Minibinder against immunity protein 7: what each substitution did at the interface

The target is immunity protein 7, possibly a single domain of it.

Target sequence: MKITAQAAGGLADEDYQVLEAGFSERPDGSGLAVIFQRDLLAEDPWNGDRRTDDYFSNSYCITLGSGETVYGGLEQITFSGNQGTFNFSDIIASTLGTERQLIVDFQVPGHDLRLFQETLKRIVTWGVPSQVPELYGFR

Starting binder, 76 residues: GKEELEEAVREELRKYGIDDVDVEVRDMDGPAKLNIIIRVGRLTAPVYIFPGMSLEDVMEGVREQARRIAAELARR

The two are predicted to dock like this:
């Protein structure tokens, strides 16, 4: 699936102790929208008994504009110029009701894209190692 | 308002045995319009509210996160 995103950004929220990064097809949030979020309060994502179908408190989460939220599920993220490619696991793609591969053409100001990329990297590189995606082309 | 939504969320969480909880509805400047932040100790669970979502959609998101929180608390 391929879309054009007209909004993107990132936020490090110290008051709520989260990192958020997101994009949407339209600036008002309509169309396809995606938010990636990480909890900054979780200290040890590797401890304890893990459920194979739920990485709550042990991984970043992904929310689509339908409101469906999942934890983990990115296999790879690649940036090349203004294009981002997001590859999801089969299970997470099915749960989110989306294709495994999402290709996004970011038609946003350059500083918004850089903030999105920087924040996203901090979000997805924390957690259970099996859920941390391979990253290519991050600045 | 936000206080009414926060109390509705707390009431729903009580159905899952989640009583010592902090619930805050936050305005968003992004794809989502609001975020319901549910916090129990160090556990944090967001419920993002996008344009076009009904209250029923929002509360189902709350229940989904309540189930995750309840399961994690039971493991500890």
């Amino acid at each position: 699936m391929k879309i054009t995103a007209q909004a993107a950004g990132g936020l490090a929220d110290e008051d709520y102790q989260v990192l958020e990064a997101g994009f949407s097809e339209r600036p008002d949030g309509s169309g396809l929208a995606v938010i990636f979020q990480r909890d900054l309060l979780a200290e040890d994502p590797w401890n304890g008994d893990r459920r194979t179908d739920d990485y709550f408190s042990n991984s970043y989460c992904i929310t689509l504009g339908s409101g469906e939220t999942v934890y983990g599920g990115l296999e790879q993220i690649t940036f090349s110029g203004n294009q981002g490619t997001f590859n999801f696991s089969d299970i997470i793609a099915s749960t989110l009701g989306t294709e495994r591969q999402l290709i996004v053409d970011f038609q946003v100001p350059g500083h918004d894209l850089r903030l999105f990329q920087e924040t996203l990297k901090r979000i997805v590189t924390w957690g259970v190692p099996s859920q941390v995606p391979e990253l290519y082309g991050f600045r | 308002g936000k206080e009414e939504l926060e109390e509705a969320v707390r009431e729903e969480l009580r159905k899952y045995g989640i009583d010592d909880v902090d619930v805050e509805v936050r305005d968003m400047d992004g794809p989502a319009k609001l975020n319901i932040i549910i916090r129990v100790g160090r556990l944090t669970a967001p419920v993002y509210i996008f344009p076009g979502m009904s209250l029923e959609d929002v509360m189902e998101g709350v229940r989904e996160q309540a189930r995750r929180i309840a399961a994690e608390l039971a493991r500890r």

Everything said here about structure or binding comes from computed models, not from measurements.

The first variant was G30S + K33I, made on the starting design. The binder's G30 sits in a loop and had no lasting contact with the target. K33, on the binder's second strand, used its side chain to hydrogen-bond the backbone of the target's D28. For the binder carrying G30S + K33I, the association with the target was predicted to be favored over the starting design, so both substitutions were carried forward. The new S30 only grazed the target's A7 and P27, and I33 touched nothing steadily, but the neighboring binder residue P31 now also packed against the target's A33 and I35. That extra apolar contact may have made up for the lost hydrogen bond, though the two substitutions can't be separated.

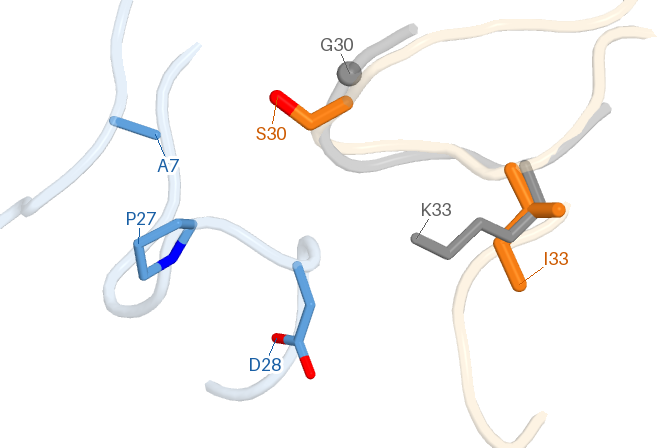
G30S and K33I on the binder, old side chains in gray and new ones in orange, with the target's A7, P27 and D28 in blue. These views use one predicted model apiece and draw its polar contacts as dashes; the text follows the consensus of the predictions, so the two can differ.

Next came L43M. The binder's L43, on the third strand, made only light contact with the target's F56 and S57. The predicted grip of the L43M variant on the target neither tightened nor loosened, and the best design so far kept its leucine. M43 still brushed F56 and S57 and now reached D39 as well. Both side chains are flexible, apolar and similar in size, which probably explains the small effect.

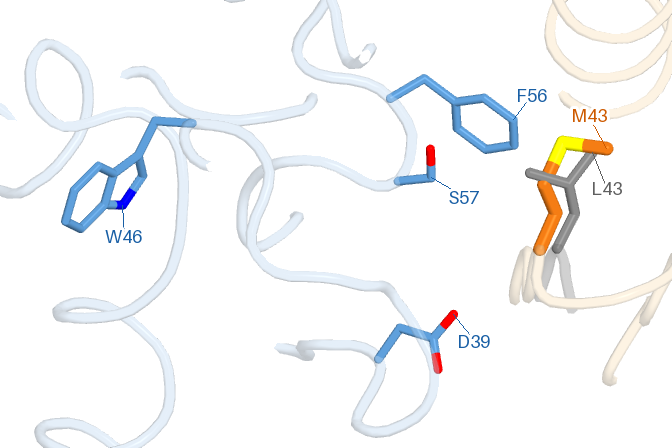
L43M on the binder, with the target's D39, W46, F56 and S57.

The next variant combined R26N + L43M + E72F. On the binder's first strand, R26 formed salt bridges with the target's D13 and E20 and lay against Y16. L43 made the light contacts described above. E72, on the second helix, paired with the target's R51 and packed against F56. In silico, R26N + L43M + E72F should lower affinity for the target by a wide margin, so none of it was kept. The model gave no trustworthy placement for the new side chains, so there are no new contacts to read. Losing a positive charge opposite two acids is a reasonable suspect, but E72F changed at the same time and could share the blame.

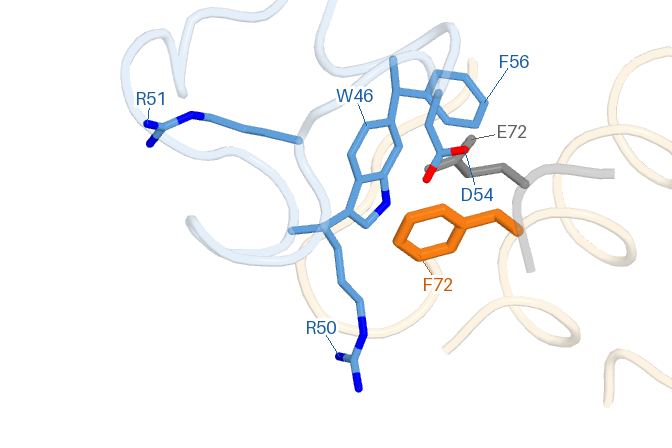
E72F on the binder, with the target's W46, R50, R51, D54 and F56.

N35R was tried alone. The binder's N35, on the second strand, did little more than graze the target's E20. The predicted effect of N35R on binding was favorable, and R35 went into the best design so far. R35 formed salt bridges with the target's D13 and E20, while the binder's R26 kept E20 but let go of D13. The S30 side chain also picked up a hydrogen bond to the backbone of the target's A8. A positive side chain facing two acids is the likely source of the gain.

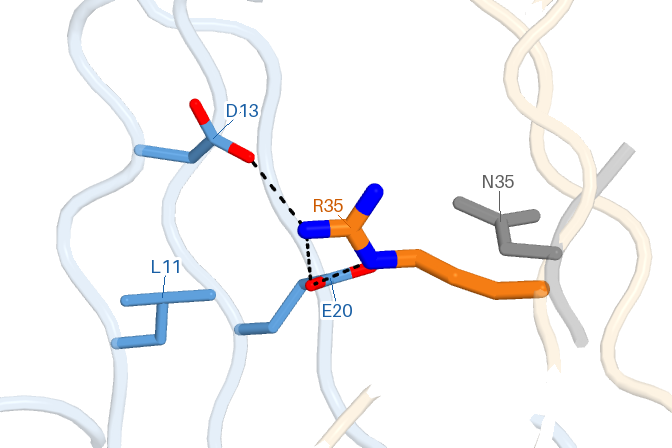
N35R on the binder, with the target's L11, D13 and E20.

R35N + I37L + G61N followed, which put the original asparagine back at position 35. R35 held the two salt bridges just described, I37 on the same strand only brushed the target's E20 and Q37, and G61 on the second helix had no steady contact. On this prediction, R35N + I37L + G61N would make binding stronger, and all three became part of the best design so far. L37 now packed against the target's Y16 and V18, the N61 side chain hydrogen-bonded the backbone of G67, and the binder's R26 recovered its salt bridge with D13. The binder's R42 lost its salt bridge with the target's E43. The new contacts at 37 and 61 may outweigh what R35 had supplied, but the variant doesn't show how much each contributed.

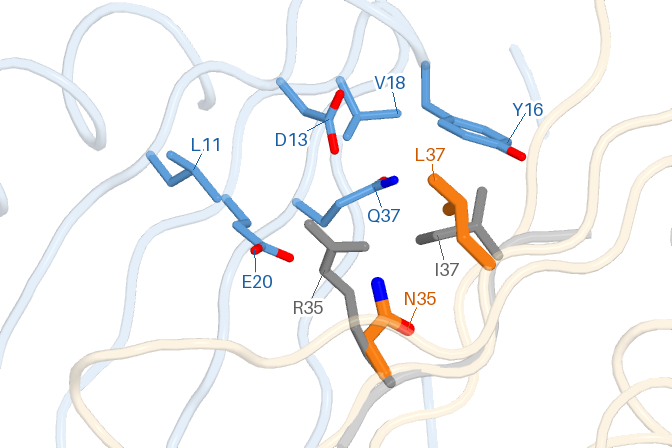
R35N and I37L on the binder, with the target's L11, D13, Y16, V18, E20 and Q37.

E24R + S30F + F50M came next. The binder's E24 hydrogen-bonded and packed against the target's Y16. S30 hydrogen-bonded the backbone of A8 through its side chain and paired backbone to backbone with G9. F50, in a loop, covered the target's A33, I35, T63, L64, G65 and G67. For the binder carrying E24R + S30F + F50M, the association with the target was predicted to be on par with the running best, which stayed as it was. R24 kept both contacts with Y16, F30 spread over the target's A8, G9, G10, L11, A21 and G22, and M50 kept only A33 and T63. Wider apolar contact at 30 may have offset the loss at 50.

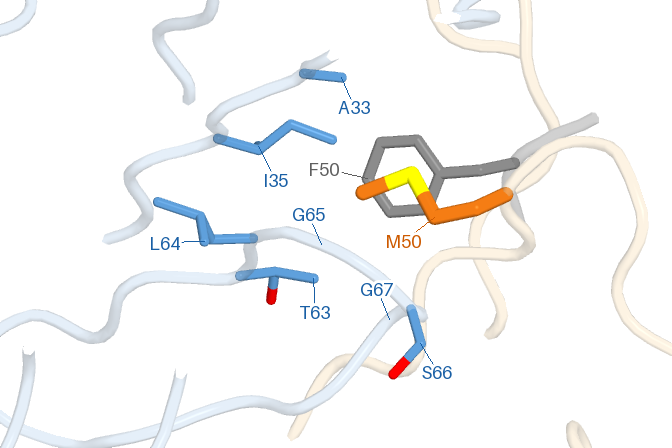
F50M on the binder, with the target's A33, I35, T63, L64, G65, S66 and G67.

Then E24D + M53V. E24 had the same hydrogen bond and packing with the target's Y16, and the binder's loop residue M53 packed against G67. The modelled grip of the E24D + M53V variant on the target neither tightened nor loosened, so neither was adopted. D24 still lay against Y16 but lost the hydrogen bond, and V53 moved its contact to the target's S66. The binder's R42 regained its salt bridge with E43, while R39 lost its hydrogen bond to the backbone of Y16. Small gains and losses may simply have cancelled.

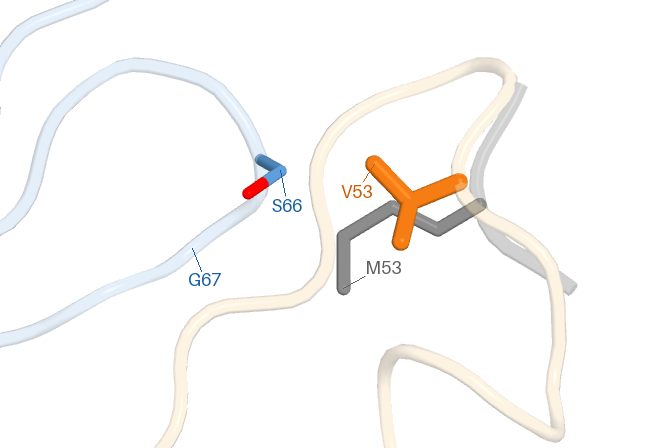
M53V on the binder, with the target's S66 and G67.

I33F tested a larger side chain on the binder's second strand, where I33 packed against the target's I35. In silico, I33F should lower affinity for the target, and the isoleucine stayed. F33 still packed against I35, but the binder's M28 lost its own contact with I35, and the backbone hydrogen bonds from S30 to the target's G9 and from A32 to P27 disappeared. The bulkier ring may have crowded its neighbors.

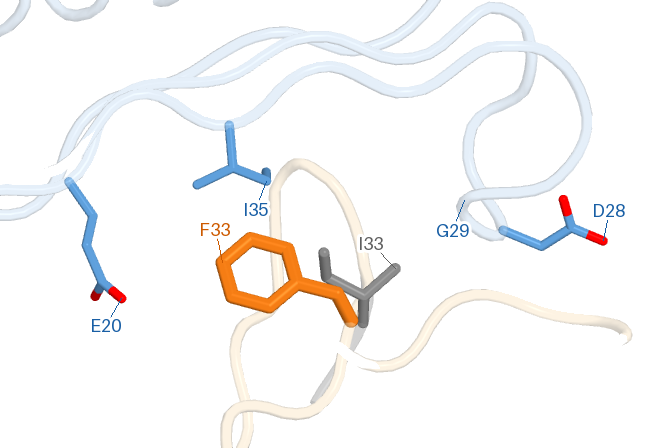
I33F on the binder, with the target's E20, D28, G29 and I35.

T44Y was another single substitution. The binder's T44, on the third strand, hydrogen-bonded and packed against the target's D39. The predicted effect of T44Y on binding was strongly detrimental, and the best design so far kept T44. Y44 touched more of the target (V18, Q37, R38, D39 and C61) but no longer hydrogen-bonded D39. Elsewhere, the binder's E24 lost its hydrogen bond to Y16 and M28 lost I35. The large ring probably gained surface at the expense of the surrounding fit.

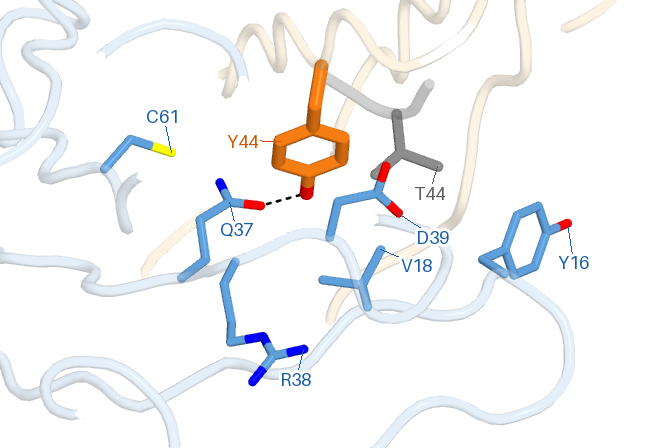
T44Y on the binder, with the target's Y16, V18, Q37, R38, D39 and C61.

N35V returned to position 35, where the binder's N35 again only grazed the target's E20. On this prediction, N35V would make binding no different, and N35 was retained. V35 grazed E20 in much the same way. The binder's L37 lost its contact with V18, while Y48 gained a hydrogen bond to the target's Q37. Neither side chain can pair with E20 as a positive charge would, so a similar result is unsurprising.

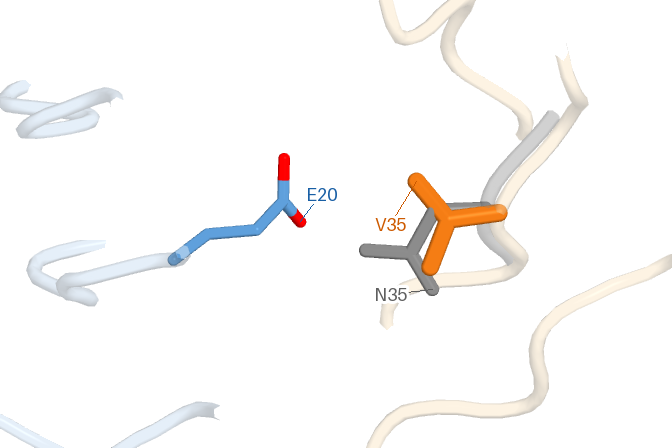
N35V on the binder, with the target's E20.

R39Y + A45V changed two neighboring strands. The side chain of the binder's R39 hydrogen-bonded the backbone of the target's Y16 and packed against Y16 and L41, while A45 sat against F56. For the binder carrying R39Y + A45V, the association with the target was predicted to be disfavored relative to the running best, so neither was kept. Y39 held the hydrogen bond but lost the packing, and V45 still met F56. The binder's E24 also lost its hydrogen bond to Y16. The reduced contact at 39 may be part of the reason, but A45V can't be cleared.

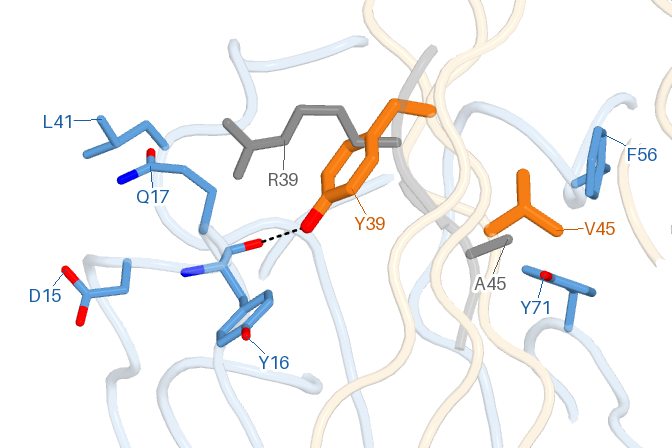
R39Y and A45V on the binder, with the target's D15, Y16, Q17, L41, F56 and Y71.

In M28F + F50A, one apolar residue grew and another shrank. The binder's M28 packed against the target's A21 and I35, and F50 covered the same broad patch as before. The predicted grip of the M28F + F50A variant on the target loosened greatly, and both original residues stayed. F28 added contacts with the target's L11 and E20, while A50 merely brushed G65. The loss of a large apolar side chain at 50 is the likeliest cause, though M28F wasn't tested separately.

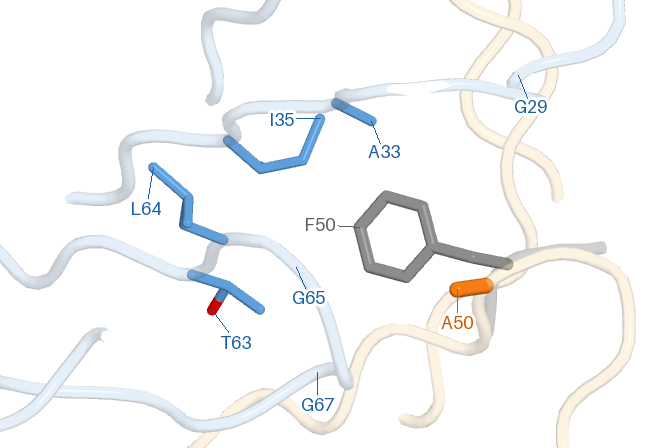
F50A on the binder, with the target's G29, A33, I35, T63, L64, G65 and G67.

L43I + F50L + N61Y was a triple substitution. The binder's L43 lightly touched the target's F56 and S57, F50 filled its usual patch, and the N61 side chain hydrogen-bonded the backbone of G67. In silico, L43I + F50L + N61Y should lower affinity for the target, so the best design so far was unchanged. I43 packed against F56, and Y61 hydrogen-bonded S66 and packed against S66, G67 and E68. L50, however, made only slight contacts where the phenylalanine had packed firmly. That weaker packing may have cost more than Y61 gained, but the three effects remain tangled.

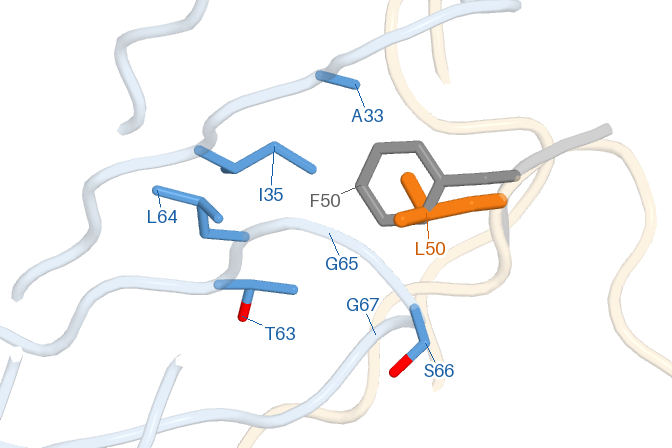
F50L on the binder, with the target's A33, I35, T63, L64, G65, S66 and G67.

R68K swapped one positive side chain for another on the binder's second helix. R68 packed against the target's F56 and Y71 and hydrogen-bonded the backbone of T69. The predicted effect of R68K on binding was neutral, and the arginine stayed. K68 reproduced all of those contacts, although the binder's N61 lost its hydrogen bond to G67. Equal charge and similar length probably account for the result.

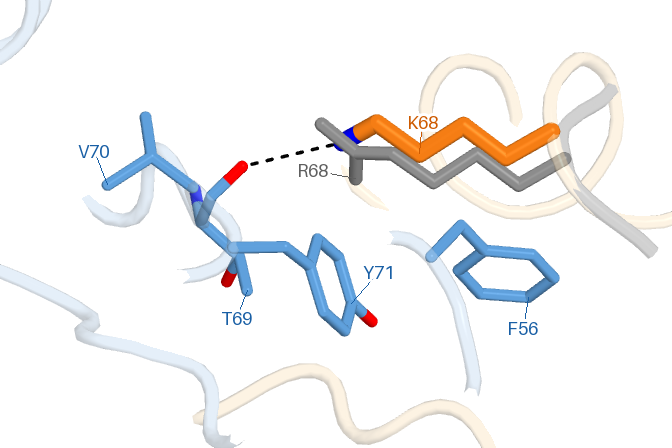
R68K on the binder, with the target's F56, T69, V70 and Y71.

R76Q removed a charge at the very end of the binder, where R76 sat near the like-charged R50 of the target. On this prediction, R76Q would make binding no different, and R76 was kept. Q76 had no steady contact, and the binder's E72 lost its salt bridge with R50. Less repulsion and one fewer salt bridge may have balanced out.

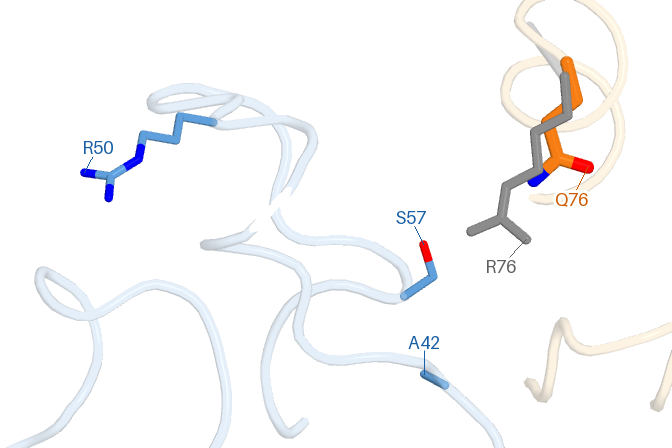
R76Q on the binder, with the target's A42, R50 and S57.

E72A addressed that helix residue directly. The binder's E72 paired with the target's R50, packed against F56, and sat close to the like-charged D54. For the binder carrying E72A, the association with the target was predicted to be on par with the running best, which kept its glutamate. A72 still packed against F56 but lost the salt bridge. Attraction to R50 and repulsion from D54 may largely have cancelled in E72.

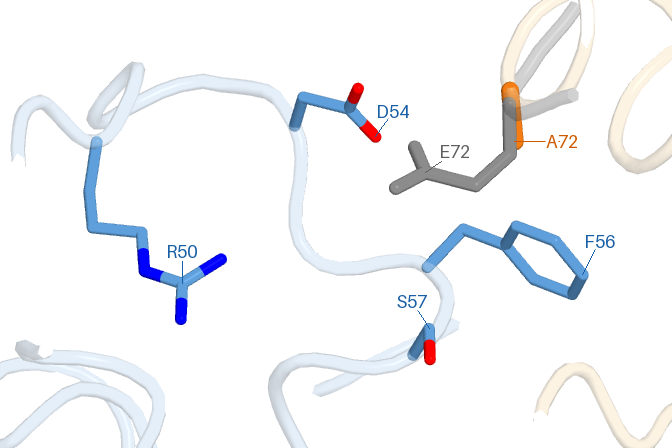
E72A on the binder, with the target's R50, D54, F56 and S57.

R39Y + R75L + R76N removed three positive charges from the binder. R39 had its hydrogen bond to the backbone of the target's Y16 and its packing against Y16 and L41, while R75 and R76 sat near the target's arginines, R50 for both and R51 for R75 alone. The modelled grip of the R39Y + R75L + R76N variant on the target loosened greatly, and all three arginines stayed. Y39 kept the hydrogen bond and L41 but not the packing against Y16, L75 grazed R51 and D54, and N76 touched nothing steadily. Easing the like charges evidently didn't rescue the variant, and R39Y is a plausible culprit, though not an isolated one.

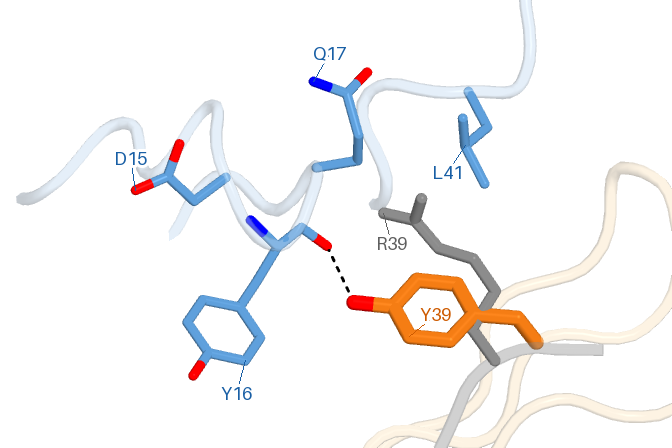
R39Y on the binder, with the target's D15, Y16, Q17 and L41.

A45S was a very small change on the binder's third strand, where A45 packed against the target's F56. In silico, A45S should lower affinity for the target by a large amount, and the alanine stayed. S45 still packed against F56, while the binder's R39 lost its packing against Y16 and P51 lost D28. A polar hydroxyl next to an aromatic ring may be unwelcome, but the contacts don't explain so large a drop.

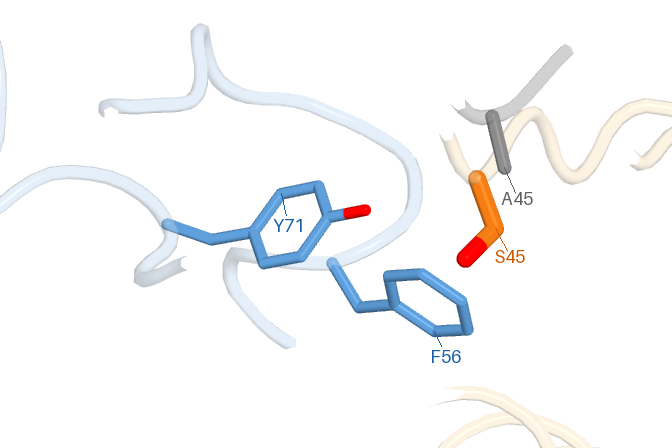
A45S on the binder, with the target's F56 and Y71.

R42K + A45R changed a loop residue and the same strand position. The side chain of the binder's R42 hydrogen-bonded the backbone of the target's L41, and A45 packed against F56. The predicted effect of R42K + A45R on binding was detrimental, and neither was adopted. K42 packed against L41 without the hydrogen bond. R45 looked busy, with a salt bridge to D39, a hydrogen bond to the backbone of F56, and packing against F56 and Y71. The binder's T44 lost its packing against D39, so the new contacts may have disturbed older ones, but the variant doesn't say which substitution did the harm.

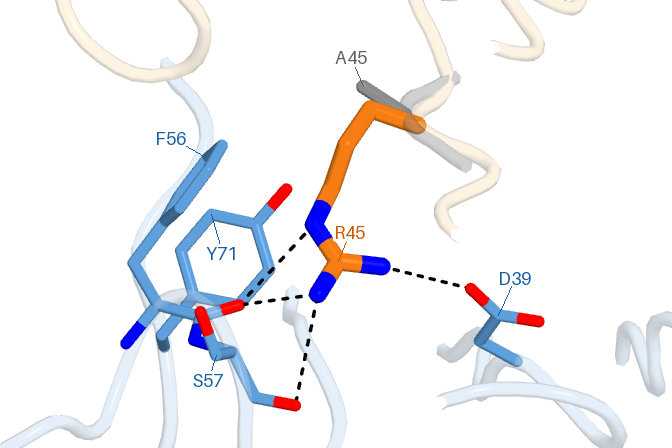
A45R on the binder, with the target's D39, F56, S57 and Y71.

The best design overall is therefore the one that came out of R35N + I37L + G61N. It differs from the starting binder by G30S, K33I, I37L and G61N, and it is predicted to bind far better than that starting point.

Final binder: GKEELEEAVREELRKYGIDDVDVEVRDMDSPAILNILIRVGRLTAPVYIFPGMSLEDVMENVREQARRIAAELARR

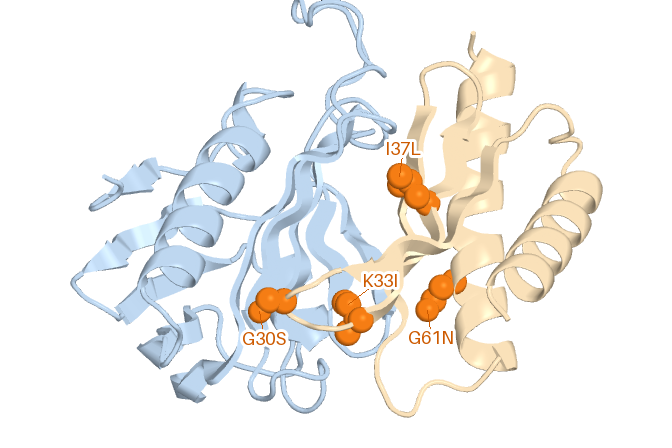
The whole final complex, target in pale blue and binder in pale orange, with the side chains that differ from the start shown as orange spheres.

As for what this target wants from a binder, the predictions favor a mostly apolar center with well-placed charges around it. Position 50 appears to want a large aromatic side chain over the target's A33, I35, T63 and L64. Both variants that put alanine or leucine there did worse, and methionine broke even only alongside S30F, though F50 was never changed alone. Position 33 favors isoleucine over phenylalanine, and leucine at 37 suits the apolar contact with Y16 and V18, although it arrived with other changes.

Around that center, keep arginine at 26 to face D13 and E20, and at 39 to hold Y16. Both are inferred from combined variants. Position 35 is more forgiving: arginine helped in one background, but asparagine returned in a better combination and valine matched it. An asparagine at 61 can hydrogen-bond the backbone of G67.

The third strand looks the least tolerant. Keep threonine at 44 for D39, and a small apolar alanine at 45 against F56, since serine there was predicted to be much worse by itself and the variants with valine or arginine also lost ground. Positions 43, 68, 72 and 76 each accepted a single modest substitution with little predicted change, so they offer room to vary but little sign of gain. Above all, avoid judging a substitution by how many contacts it adds: Y44 and R45 both touched more of the target, and both variants were predicted to bind less well.